User: Which surface of YcgZ, a two-component-system connector protein from Erwinia, does this nanobody cover?
Target: MRQSGHESENAENHSHFISSPSLPSQQETMGKIVVEILRSGEPLNRKSLCARLLGHLEAASSQEQERHYHQLIELLFGRT
Starting nanobody: QVQLVESGGGLVQAGGSLTLSCVASGRTDSIYQMGWFRQAPGKEREFVAAIIISIGRTNYADSVKGRFTISRDDAKNTVYLQMNSLKPEETAVYYCAALVATRVGGRIVVDEYWGQGTQVTVSS

Modelled complex:
Amino acid sequence: MRQSGHESENAENHSHFISSPSLPSQQETMGKIVVEILRSGEPLNRKSLCARLLGHLEAASSQEQERHYHQLIELLFGRT
Amino acid sequence: QVQLVESGGGLVQAGGSLTLSCVASGRTDSIYQMGWFRQAPGKEREFVAAIIISIGRTNYADSVKGRFTISRDDAKNTVYLQMNSLKPEETAVYYCAALVATRVGGRIVVDEYWGQGTQVTVSS
């Protein structure tokens, strides 16, 4: 299981506290994504939401974060 | 840019099995996720199963867990839905869908493609 050893600047070997951060709720993440899109001037729609979520997924640093973003994208998949 | 063609639908008795296939063609290298949806007459289209292509993660609707299996060919252009222990209420048109993510410059552009559907009829 690949896990943990993932670096935050606080990893085991620095002043830095190594722990899994609390994940935001689905509502919190979606709210943040909506605000990002509105501030960028892009249209807000299902495709732009998916695109932003995929960007965050690429930057995810833990399996829990990856699952969080995958699950949000799944909520949007196939919705009219 | 991506075309999806379903096959394998037909008539089957309750308790029986059927395998659906979805062949993707075109620019298939950017497919993030493929999945199956179904729509019975007079009902809204509902999610059945999906697979994230790069990591093989599968997800299923609760109503089909343990009976249906989504999988893909090693060539990665074909996705299958093995349906076992079929119930009459699973009579529907089954649609294949693909979510495609393309990087254009510094941005991700998302598109969603659908097949035309294949009829599955489960007789009691």

Model: It covers mostly helical surface, with the target's Cys50, Ala51, Leu54, Ile73 and Phe77 lying among polar residues such as Lys47, Glu58, His70 and Glu74. Structures and outcomes here are all computed, with each effect judged by comparing predicted interfaces. Numbering runs sequentially along each chain, without an antibody scheme.

User: In the first trial, does L99A make the nanobody a tighter or looser binder?

Model: Looser, by prediction. Leu99 in CDR3 rests against the target's Phe77. Alanine still reaches that ring but probably buries less of it. Leucine stays.

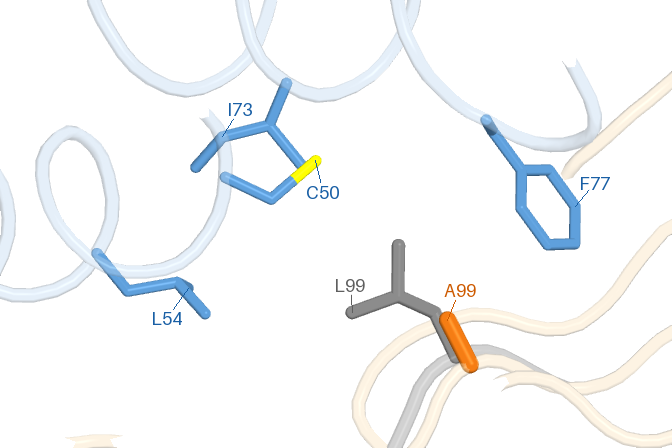
L99A near the target's Leu54, Ile73 and Phe77, with the old side chain gray, the new orange and target residues blue. Only one of the repeated predictions is pictured each time, with dashes for its possible hydrogen bonds; the text counts only contacts that most of the models share.

User: How does V110L rank against the starting design?

Model: Far below it in predicted binding. Valine in CDR3 sits on the target's Cys50 and Ala51. With leucine, no reliable bound arrangement emerges, so crowding by the longer side chain is only a guess. Valine stays.

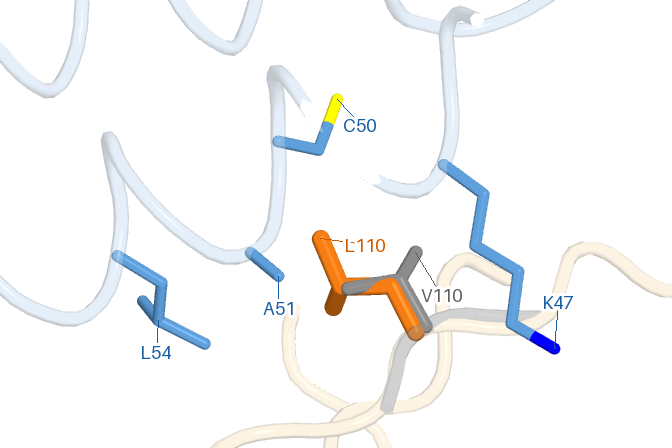
V110L beside the target's Cys50 and Ala51.

User: Does I108F damage binding?

Model: No, predicted binding improves. This CDR3 position keeps its contacts with the target's Ala51 and Leu54 and adds Gly55 and Glu58. Glycine has no side chain, which probably lets the flat ring lie close to the helix. This becomes the working design.

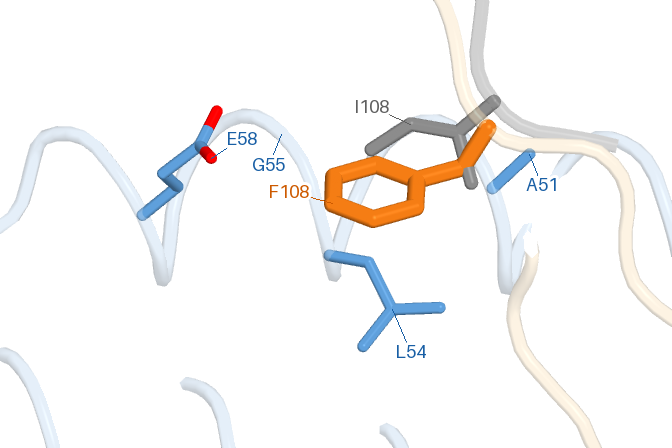
I108F with the target's Ala51, Leu54, Gly55 and Glu58.

User: Is I52L tighter or looser than that?

Model: Neither; expected affinity is about the same. Both isomers touch the target's His70 and Glu74 from CDR2, although the binder's Ile55 loses contact with His70. Isoleucine is kept.

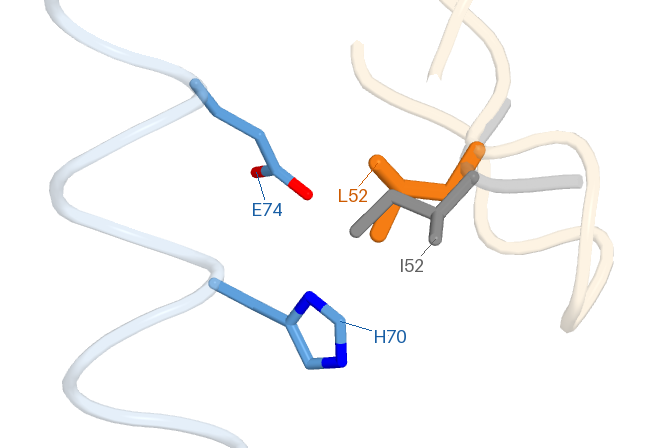
I52L beside the target's His70 and Glu74.

User: Where does Q33L rank?

Model: Above the working design in modelled binding. Both side chains meet the target's Phe77 from CDR1, but leucine probably suits an aromatic face better than a polar amide does. The binder's Phe47 also gains the target's Phe77 and Gly78, while its Phe37 loses Gly78 and its Glu112 loses both. Leu33 is carried forward.

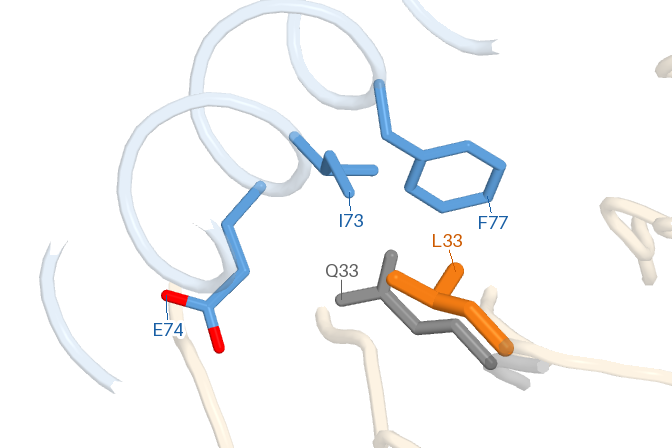
Q33L near the target's Ile73, Glu74 and Phe77.

User: Does D111Y harm binding?

Model: Yes, binding is predicted to suffer. Asp111 in CDR3 forms a salt bridge with the target's Lys47, whereas tyrosine finds no lasting partner. The binder's Arg107 also nears the target's like-charged Arg52. Either the lost charge or the added bulk could be responsible. Aspartate stays.

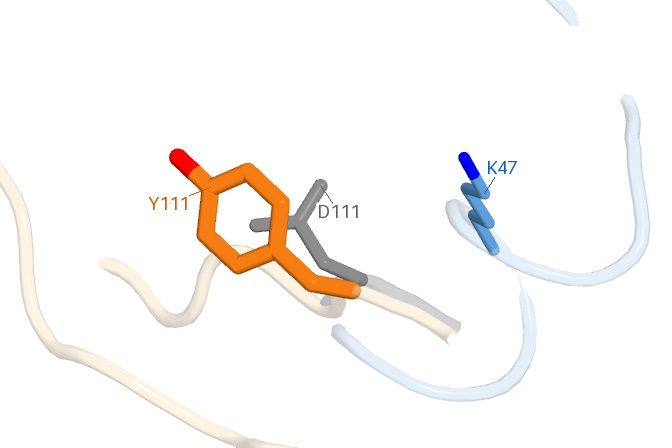
D111Y and the target's Lys47.

User: Is L33I+M34T tighter or looser?

Model: Tighter, as computed. In CDR1, Ile33 keeps the target's Phe77 and adds Glu74, while Thr34 grazes Phe77, where methionine had no consistent contact. Broader coverage may explain the gain, though neither replacement can be credited alone. It comes despite the binder's Asp111 losing its salt bridge, so that pairing appears dispensable. Both join the working design.

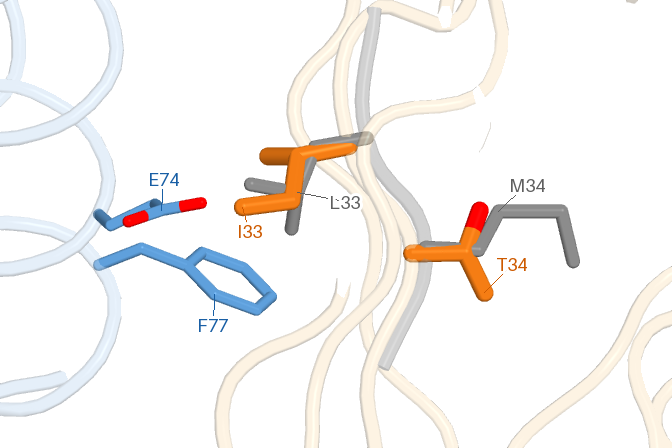
L33I+M34T beside the target's Glu74 and Phe77.

User: How does R103T rank?

Model: About level in predicted binding. Arg103 in CDR3 pairs with the target's Glu58, and threonine makes no stable contact. That bridge seems to add little, perhaps because water competes for the charges. Arginine is retained.

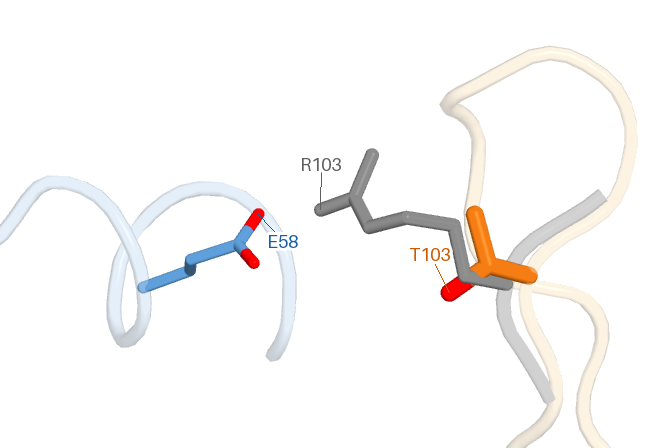
R103T and the target's Glu58.

User: Does G35W+R57L damage binding?

Model: Yes, severely, by prediction. Gly35 in CDR1 only brushes the target's Phe77. Tryptophan presses against it, while the binder's Ile33, Phe37 and Ala50 all lose it, suggesting displacement. In CDR2, leucine gives up arginine's salt bridge with the target's Glu74 and only skims Arg67 and His70. Either could be costly, and neither is kept.

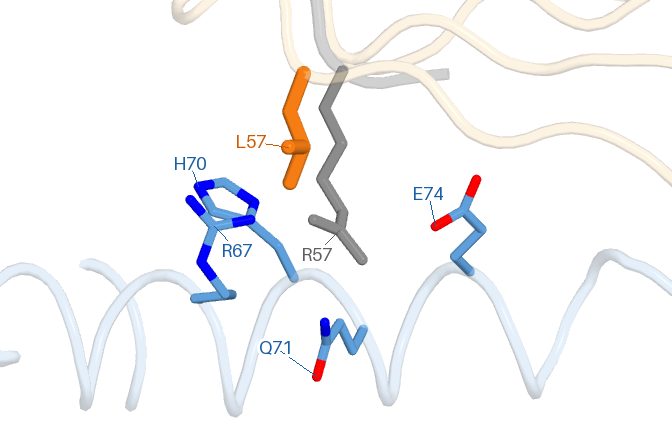
R57L near the target's Arg67, His70, Gln71 and Glu74.

User: Is R103L tighter or looser?

Model: Neither; computed affinity roughly matches the working design. Leucine hardly reaches the target's Glu58, again suggesting that arginine's salt bridge there is optional. The design is unchanged.

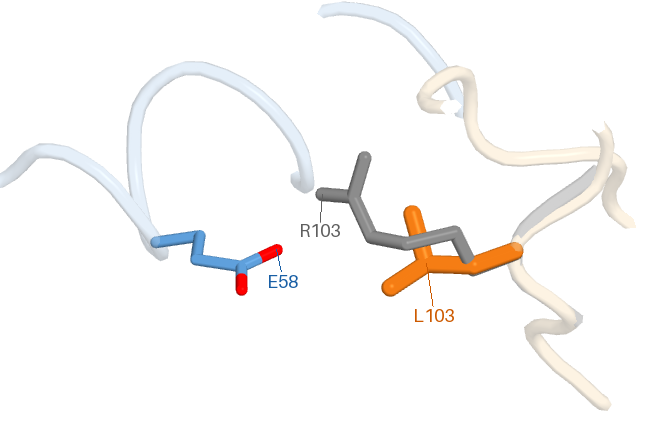
R103L and the target's Glu58.

User: Where does G35D+V110I rank?

Model: Far below in expected binding. Asp35 lightly touches the target's Arg79 instead of Phe77, and the binder's Phe37 loses Phe77 and Gly78. Ile110 keeps the target's Cys50 and Ala51 and adds Lys47. A charge beside nonpolar packing could be costly, as could enlarging Val110, given the leucine result. Both are dropped.

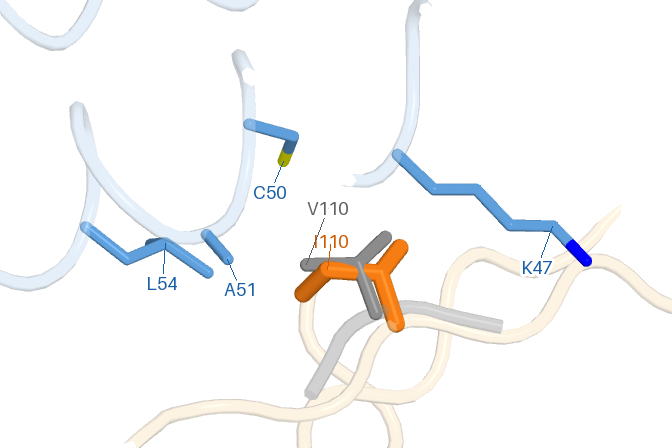
V110I with the target's Lys47, Cys50, Ala51 and Leu54.

User: Does I55L+N59M hurt binding?

Model: Yes, the predicted loss is large. In CDR2, Leu55 still meets the target's His70, and Met59 lies against Glu74, which asparagine scarcely touched. However, the binder's Tyr32 loses packing on His70, Ile33 loses Glu74 and Phe37 loses Gly78. The pair may disturb its neighbors, but their separate effects are unknown. Neither is adopted.

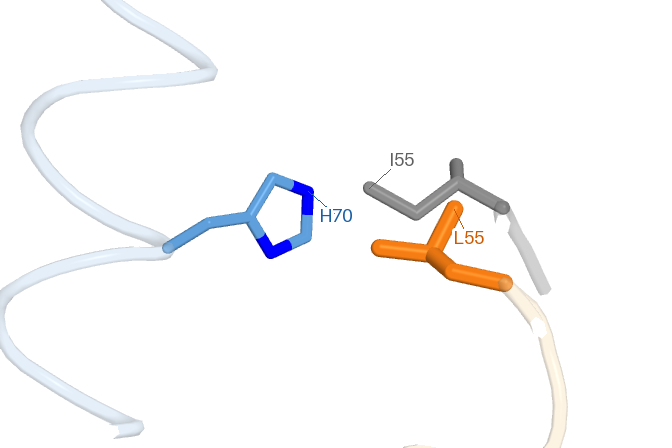
I55L beside the target's His70.

User: Is Y32F+I55T tighter or looser?

Model: Much looser, as modelled. Tyr32 in CDR1 contacts the target's Leu54, His70 and Ile73 and hydrogen bonds to His70. Phenylalanine, lacking the hydroxyl, keeps only Leu54. The smaller Thr55 also retreats from His70, so both replacements may loosen the hold on that histidine. Neither is kept.

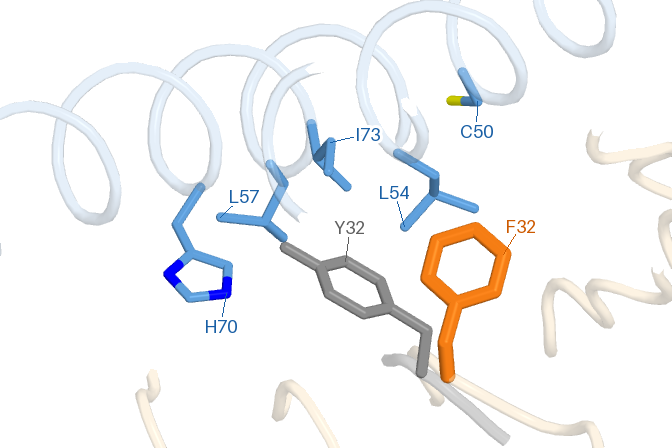
Y32F near the target's Leu54, His70 and Ile73.

User: How does Y32H rank?

Model: Far below the working design in predicted binding. Histidine likewise keeps only the target's Leu54, losing Ile73 and His70, hydrogen bond included. This lone replacement suggests that tyrosine's reach and hydroxyl suit the site. Tyrosine stays.

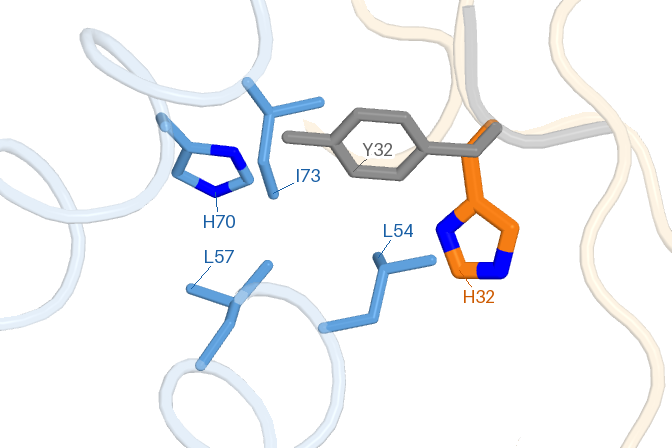
Y32H near the target's Leu54, His70 and Ile73.

User: Does G35A+D111Q damage binding?

Model: Yes, expected binding falls sharply. Gln111, like aspartate in the working design, only grazes the target's Lys47. Ala35 contacts the target's Phe77, but the binder's Ala50 loses that ring and nearby framework contacts shift. Even a methyl group may crowd this spot, though position 35 is never changed alone. Both are discarded.

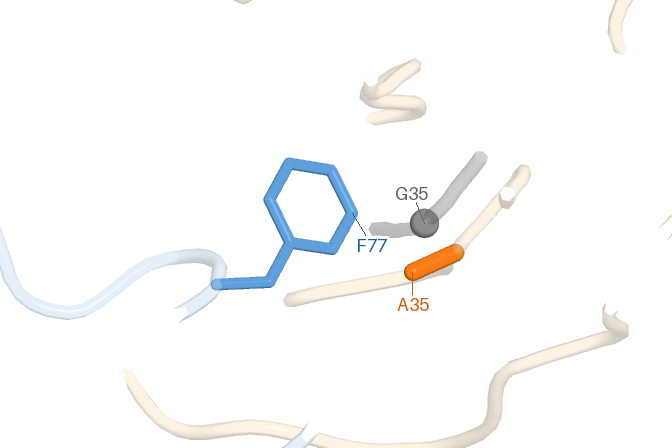
G35A beside the target's Phe77.

User: Is I52V tighter or looser?

Model: Neither; predicted affinity is about unchanged. The shorter valine keeps the target's Glu74 but loses His70. The binder's Arg57 shifts its packing from Glu74 to His70, perhaps compensating. Isoleucine remains.

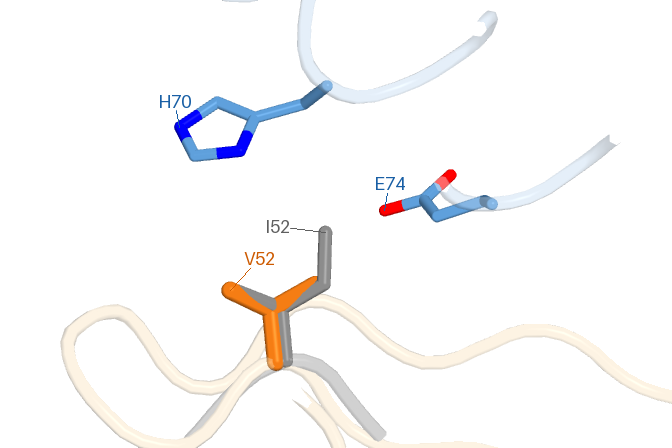
I52V beside the target's His70 and Glu74.

User: Which design is best overall?

Model: The one carrying Q33I+M34T+I108F. It is predicted to bind far better than the start, with a confidently modelled interface.
Final nanobody: QVQLVESGGGLVQAGGSLTLSCVASGRTDSIYITGWFRQAPGKEREFVAAIIISIGRTNYADSVKGRFTISRDDAKNTVYLQMNSLKPEETAVYYCAALVATRVGGRFVVDEYWGQGTQVTVSS

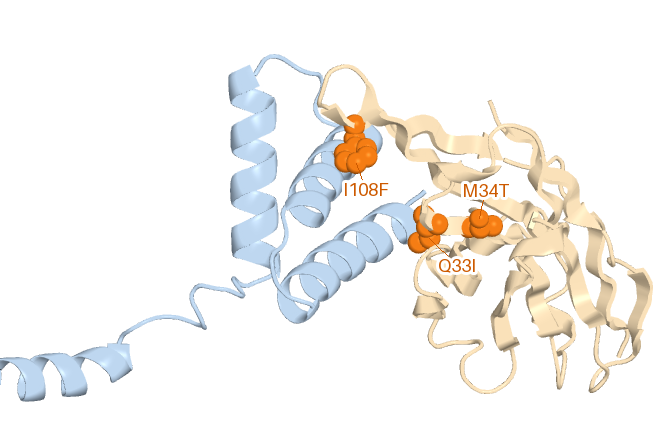
The final complex, with the target pale blue, the binder pale orange and side chains that differ from the start as orange spheres.

User: What does this target want from a binder?

Model: The predictions favor nonpolar side chains around the target's Phe77, supplied by the binder's Ile33, Phe37, Ala50, Ala97 and Leu99. They also favor Tyr32 spanning the target's Leu54, His70 and Ile73, an aromatic ring at binder position 108 over the target's Ala51 and Gly55, and a compact Val110 against the target's Cys50 and Ala51.

Binder position 52 tolerates similar aliphatic residues, and 103 can do without its charge. The predictions argue against shrinking the binder's Leu99, replacing Tyr32, lengthening Val110 or putting tyrosine at 111. Keeping its Gly35, Ile55 and Arg57 also looks prudent, although that evidence comes only from paired replacements.